# Mutating a nanobody against a thioesterase-like protein

The target is a bacterial fluoroacetyl-CoA-specific thioesterase-like domain-containing protein.

Target sequence: MERESELIGAVGFSVMTVRPGDTSLAIGIGDLPIVSTSYFVNLMESASVAAISEFLEPGETTRLVRVELEAIDAVGIGTEIRATAKCSGLSGRDLTFECDIYDGERHIAHALMKRAAVERVSFLARTAAQSFTSSKPLS

Starting nanobody, numbered sequentially along its chain: EVQLVESGGGLVQPGGSLTLSCAASGFTFSDYVMAWYRQAPGKKRELVAYITTSGKTWYMKSVKGRFTISRDNAKNSVYLQMNSLRAEDTAVYYCAANDQDLARNYWGQGTLVTVSS

A model of the two together, with the target as the first chain:
Amino acid sequence: MERESELIGAVGFSVMTVRPGDTSLAIGIGDLPIVSTSYFVNLMESASVAAISEFLEPGETTRLVRVELEAIDAVGIGTEIRATAKCSGLSGRDLTFECDIYDGERHIAHALMKRAAVERVSFLARTAAQSFTSSKPLS
Amino acid sequence: EVQLVESGGGLVQPGGSLTLSCAASGFTFSDYVMAWYRQAPGKKRELVAYITTSGKTWYMKSVKGRFTISRDNAKNSVYLQMNSLRAEDTAVYYCAANDQDLARNYWGQGTLVTVSS
Repeated sequence: MERESELIGAVGFSVMTVRPGDTSLAIGIGDLPIVSTSYFVNLMESASVAAISEFLEPGETTRLVRVELEAIDAVGIGTEIRATAKCSGLSGRDLTFECDIYDGERHIAHALMKRAAVERVSFLARTAAQSFTSSKPLS
Repeated sequence: EVQLVESGGGLVQPGGSLTLSCAASGFTFSDYVMAWYRQAPGKKRELVAYITTSGKTWYMKSVKGRFTISRDNAKNSVYLQMNSLRAEDTAVYYCAANDQDLARNYWGQGTLVTVSS
């Protein structure tokens, strides 16, 4: 509750320069030599984490659970793009982010992202236990 | 230990100028995107400007043309030249080192800029 006021409105950013290996052509998802849309998600995710990382408790982390993305324009090799993220909501353990990517003033992408806050150790333990449970009877 | 120390804040009249400095230590300065944020009373902290490792800059719309960010890698320092200051620029200004690999910021303690007639 008290950290909610610090989380809502928190902002972060991340930048990348598009490399030849970042293109849809290079990763095998079509033949266009433009940055893969998956790298927009990566960059926006980085900006979102940067926005709120200082407000997380020791042992707390977040994982991306939902993305609603619009890829507005294309970006070629050598272009530097910037993602910005603002935490716009908190509901239980879910953090909502409004994200945008720009090349200068050219709007490249927009997304809404939801990240779930988890305790790292217990989350990883539950994930490991699920693997064991799915391969043998409950014990 | 990562340290960022801002200086140069103060009281200035509208239309005036001020230069903020940020001295950095405890990390390889030339590898970091450096940024200035500000937080006005009763408002959320906002990104004002950044300068990349290659020297490319970006500015928020309301300060573009008035503010200039620069870096001196030999002095491990980043600067914000603020010209044509307005009352809306009144805020605590924070230096930040943006760790692109860990998706986090290291923060300074802030320096107060007051623009008042």

All structures, and all verdicts on whether binding rises, falls or holds, are computed rather than measured.

## CDR3 against the strand and helix

Q: Is predicted binding impaired by Q100N/A103L/R104K?

A: Yes, severely. In the starting design, Q100 hydrogen-bonds to target S14 and the V15 backbone, A103 rests against target helix residues S46 and V49, and R104 grazes that helix. The mutant cannot be placed reliably. Leucine may crowd the helix, but no single mutation can be blamed.

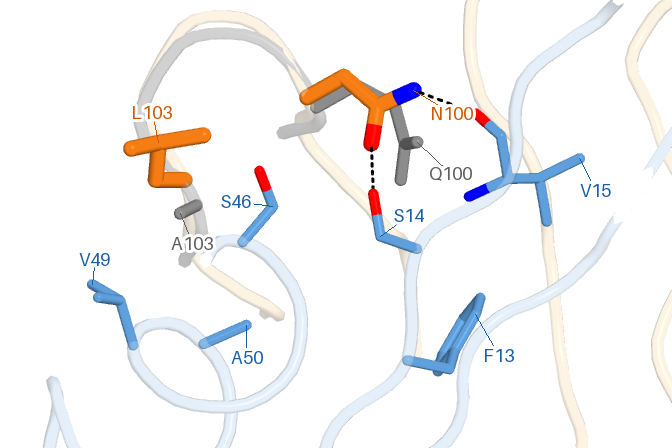
A103L and Q100N near target F13, S14, V15, S46, V49 and A50, with old side chains gray, new ones orange and target residues blue. Throughout, dashed lines are the polar contacts of just the one model drawn; the description keeps to bonds found in a majority of the models.

Q: Quick sanity check on R104S: gain, loss, or wash?

A: A predicted loss against the starting design. Arginine and serine both merely brush target A50 and S53, so direct contacts do not explain it. Arginine's length or positive charge may matter, since the same target helix carries the acidic E54.

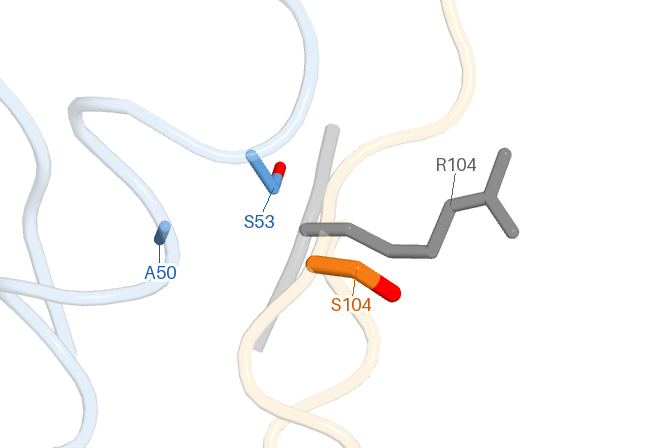
R104S beside target A50 and S53.

Q: Could I trouble you to assess whether Q100P makes a better or a worse binder?

A: A worse binder, by prediction, so the starting design remains the current lead. Proline cannot reproduce glutamine's hydrogen bonds to the target strand at S14 and V15, and it keeps no lasting contact. The nanobody shifts, and its V33 leaves target F13. Glutamine probably helps anchor the loop.

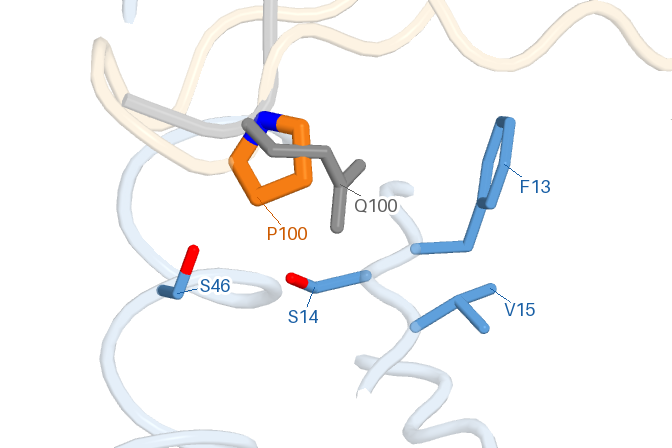
Q100P with target F13, S14, V15 and S46.

## The CDRs around target F13 and its neighbors

Q: If T52S/T53S/N98G were made, would binding suffer?

A: No, it is predicted to improve, and this design becomes the current lead. N98 in CDR3 lies against target F13, whereas glycine hardly reaches it; both CDR2 serines skim target E80. The nanobody resettles, bringing V33 onto target V15 and K56 into a salt bridge with target D103, while K44 loses its hydrogen bonds to the target backbone. Smaller side chains may permit a better seating, though their separate effects are unknown.

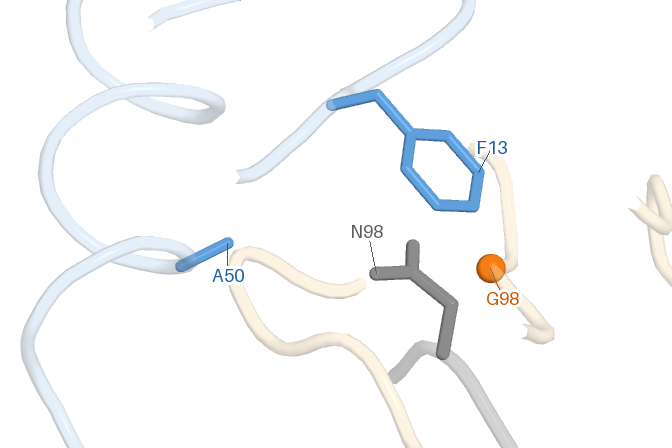
N98G with target F13 and A50.

Q: Is binding impaired by A103E/R104Y?

A: Yes, the prediction falls far below the current lead. Beforehand, A103 sits against target S46 and V49, with R104 glancing off the helix; afterward, no dependable arrangement emerges. Glutamate may be too large and polar for alanine's spot, and tyrosine removes the neighboring positive charge. Either could contribute.

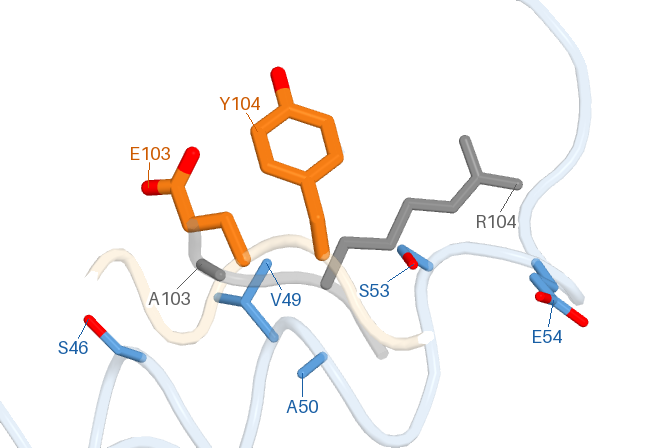
A103E/R104Y laid onto the earlier design's pose, with target S46, V49, A50, S53 and E54.

Q: A quick check on V33W/W58E: gain, loss, or wash?

A: A large predicted loss. In the current lead, V33 in CDR1 meets target F13 and V15, and W58 in CDR2 covers target R82, G104 and E105. The mutant's placement is uncertain. Tryptophan may overfill valine's space, but that cannot be separated from adding a charge at 58.

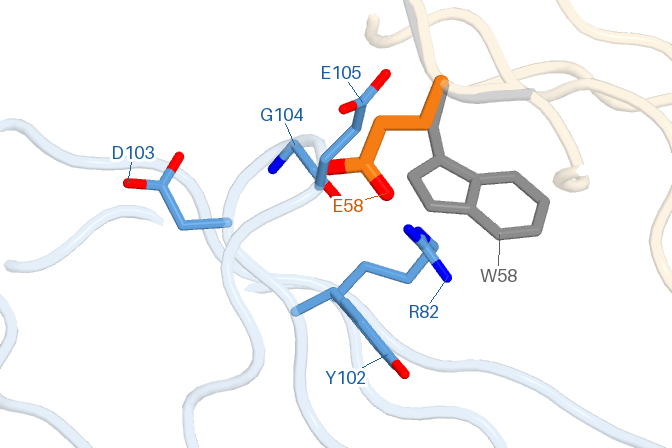
W58E laid onto the earlier design's pose, with target R82, Y102, D103, G104 and E105.

Q: Would you assess whether A96M makes a better or a worse binder?

A: A better binder in the model, and the mutation joins the current lead. At the base of CDR3, both alanine and methionine contact target F13. With methionine, binder L47 and Y50 also close on that ring as Y37 leaves it, and S52 gains a hydrogen bond to target E80. The longer, flexible, nonpolar side chain plausibly fills out a hydrophobic cradle for the phenylalanine.

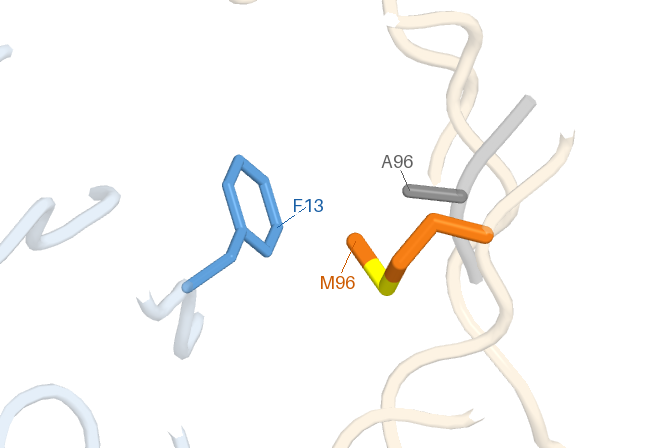
A96M beside target F13.

## CDR3 along the target helix

Q: If S52T/L102E/A103G were made, would binding suffer?

A: Yes, predicted binding suffers badly. Threonine at 52 loses serine's hydrogen bond to target E80, and position 102 has no consistent contact either way. Glycine at 103 forms a backbone hydrogen bond with target A50 but gives up alanine's fit against target S46 and V49. Either lost interaction could matter, as could the added negative charge.

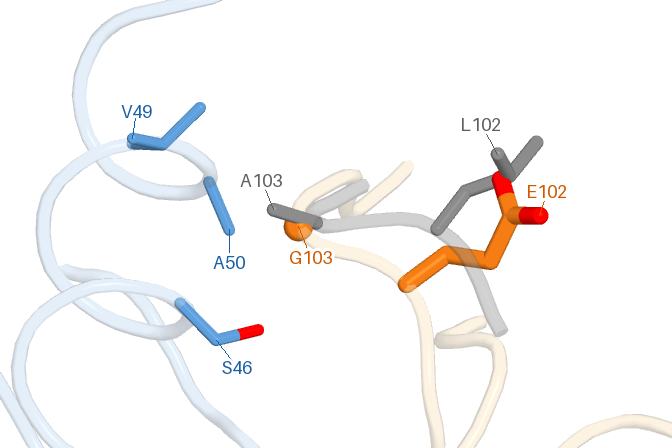
A103G and L102E with target S46, V49 and A50.

Q: Is binding impaired by R104K?

A: No, it is predicted to be preserved, and the current lead keeps arginine. Lysine, like arginine, only brushes target A50 and S53. Since serine fares worse here, a long, positively charged side chain seems to be the useful feature.

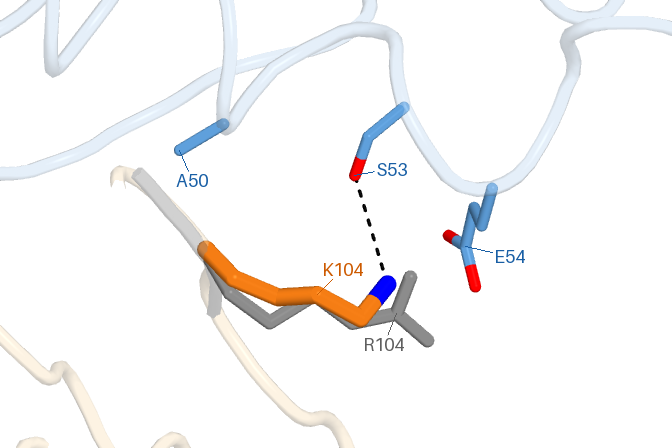
R104K with target A50, S53 and E54.

## CDR1 and CDR2 across the target strands

Q: Quick sanity check on S52T/W58R: gain, loss, or wash?

A: A heavy computed loss. In the current lead, S52 hydrogen-bonds to target E80, while W58 leans on target R82 and hydrogen-bonds to target G104 and E105. The mutant yields no trustworthy complex, leaving it unclear whether the extra methyl at 52, the charge at 58 or both are responsible.

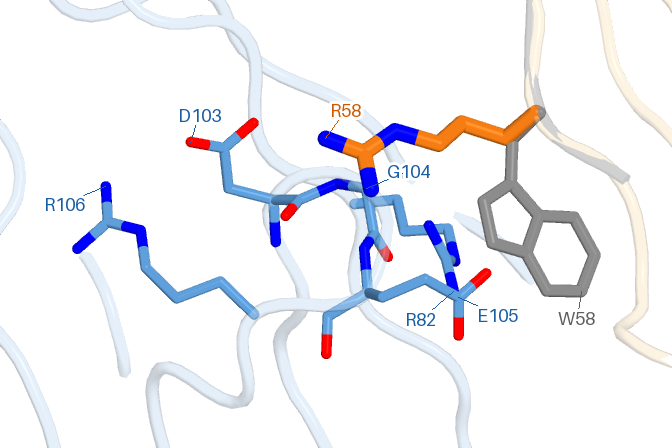
W58R laid onto the earlier design's pose, with target R82, D103, G104, E105 and R106.

Q: Could you assess whether F29V/W58T makes a better or a worse binder?

A: A better binder, by prediction, and both mutations enter the current lead. Position 29 in CDR1 has no regular target contact before or after. Threonine at 58 surrenders tryptophan's packing and hydrogen bonds, only skimming target E80, R82 and G104, while framework M60 now reaches target R82. These contacts do not readily explain the gain, and neither mutation is tested alone.

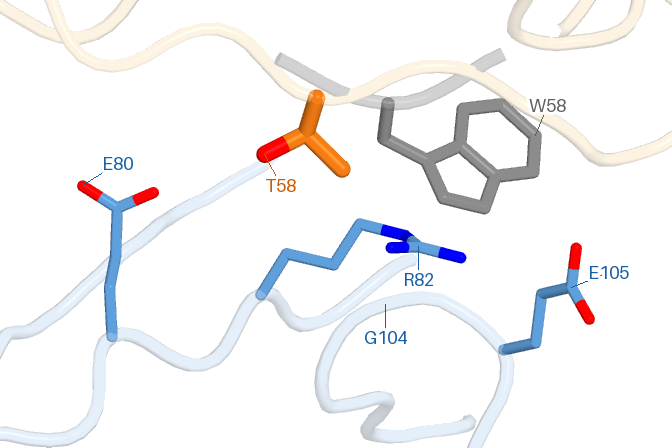
W58T with target E80, R82, G104 and E105.

Q: If V33Y were made, would binding suffer?

A: Yes, it is expected to suffer greatly. Valine contacts target F13 and V15, whereas tyrosine lies over target S14 and V15, abandoning the ring. Binder M60 also loses target R82, and a new hydrogen bond from Y50 to target E80 does not compensate. This site apparently suits a compact hydrophobic residue, consistent with the earlier design containing V33W.

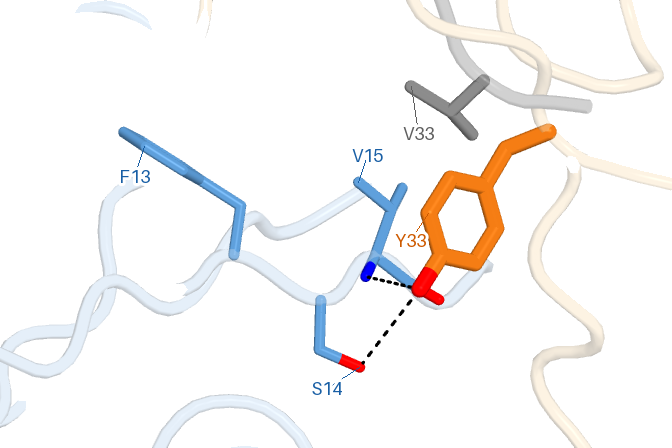
V33Y with target F13, S14 and V15.

Q: Is modelled binding impaired by S52Y/T58N/R104H?

A: Yes, sharply. In the current lead, S52 hydrogen-bonds to target E80, while T58 and R104 make only glancing contact. The mutant has no reliable placement. Tyrosine may be too bulky at 52, and histidine largely removes the charge at 104, but neither effect is separable from T58N.

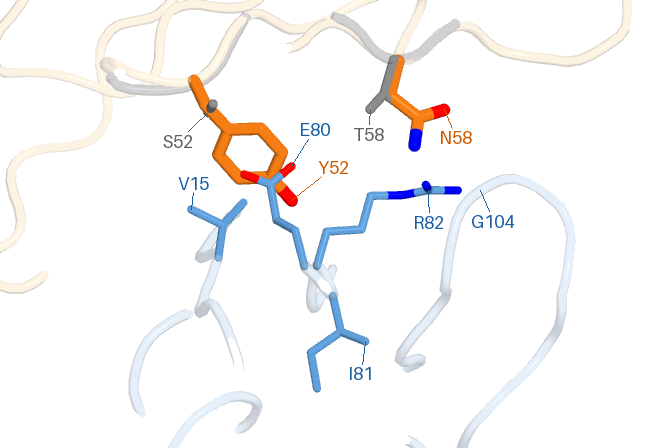
S52Y and T58N laid onto the earlier design's pose, with target V15, E80, I81, R82 and G104.

## The CDR2 and CDR3 sides of the interface

Q: A quick check on S54G/T58W/A103G: gain, loss, or wash?

A: A large predicted loss. Position 54 stays clear of the target, and the restored tryptophan meets target R82 as M60 lets go. Glycine at 103 loses alanine's helix packing and its backbone hydrogen bond to target A50. The nanobody shifts, breaking the bond from its N105 to the target F13 backbone. The mutations may share responsibility.

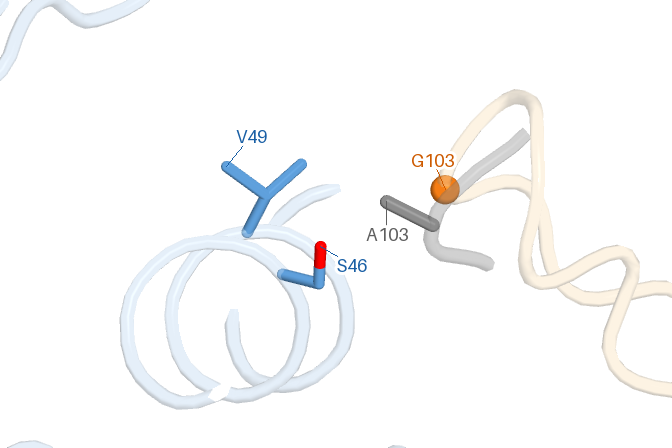
A103G beside target S46 and V49.

Q: May I ask whether S52T/A103G makes a better or a worse binder?

A: A worse binder in the model. Here threonine keeps the hydrogen bond to target E80 and adds packing, while glycine retains only faint contact with target S46, V49 and A50. That points toward alanine's missing methyl group, or a floppier loop, although A103G is not isolated.

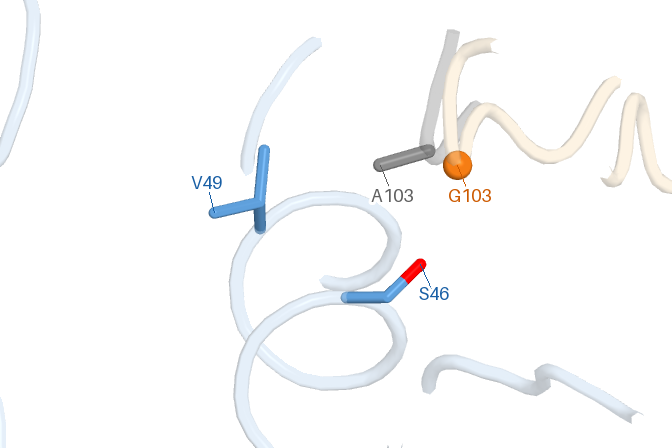
A103G with target S46 and V49.

Q: If V29F/S53T/M96A were made, would binding suffer?

A: Yes, predicted binding suffers when these starting residues return. F29 stays off the target, and T53 just reaches target E80. A96 still touches target F13, but L47 and Y50 leave the ring and S52 loses its bond to target E80. This reverses gains seen with A96M alone, suggesting that losing methionine is the main cost.

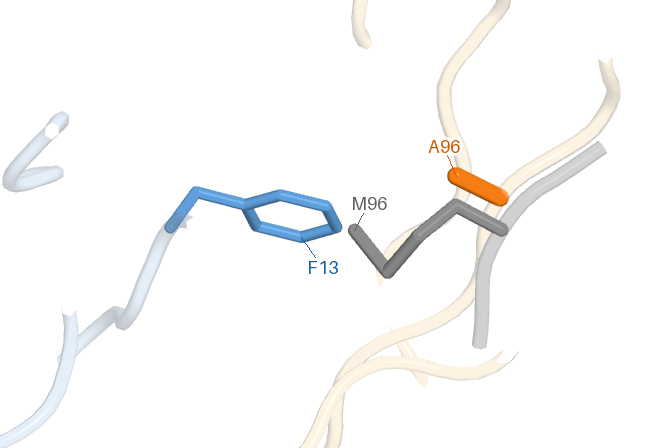
M96A beside target F13.

Q: Is binding impaired by S53T/K56R?

A: No, it is predicted to stay about the same, and the current lead is unchanged. Neither residue at 53 holds a contact. K56 grazes target E80, and arginine also brushes target D103 without forming a salt bridge. These lightly engaged positions appear to tolerate conservative mutations.

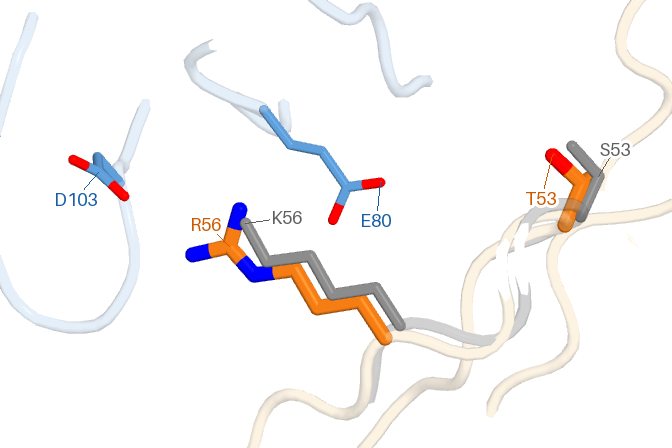
K56R and S53T with target E80 and D103.

## The whole interface

The best design overall carries F29V/T52S/T53S/W58T/A96M/N98G. It is predicted to bind far better than the starting design, with a confidently modelled interface.

Final sequence: EVQLVESGGGLVQPGGSLTLSCAASGFTVSDYVMAWYRQAPGKKRELVAYISSSGKTTYMKSVKGRFTISRDNAKNSVYLQMNSLRAEDTAVYYCMAGDQDLARNYWGQGTLVTVSS

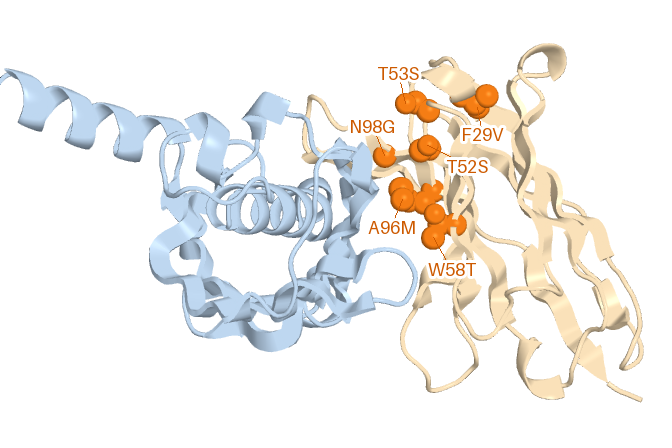
The final complex, with the target pale blue, the binder pale orange and side chains that differ from the start as orange spheres.

The predictions favor a hydrophobic cradle around target F13, built from binder V33, L47, Y50 and M96. Position 96 benefits from methionine's reach, while position 33 does best with compact valine. Around this core, they favor glutamine at 100 for hydrogen bonding to the target V15 backbone, and the best design also bonds N105 to the target F13 backbone.

Toward the target helix, they favor alanine at binder position 103 and arginine or lysine at 104. In CDR2, they favor a small serine at 52, bonded to target E80, and accept threonine at 58, with M60 against target R82. The evidence for 52, 58 and 103 comes only from combined mutations.

The predictions argue against aromatic bulk at 33, proline at 100 and serine at 104, and, more tentatively, against either enlarging or shrinking the alanine at 103.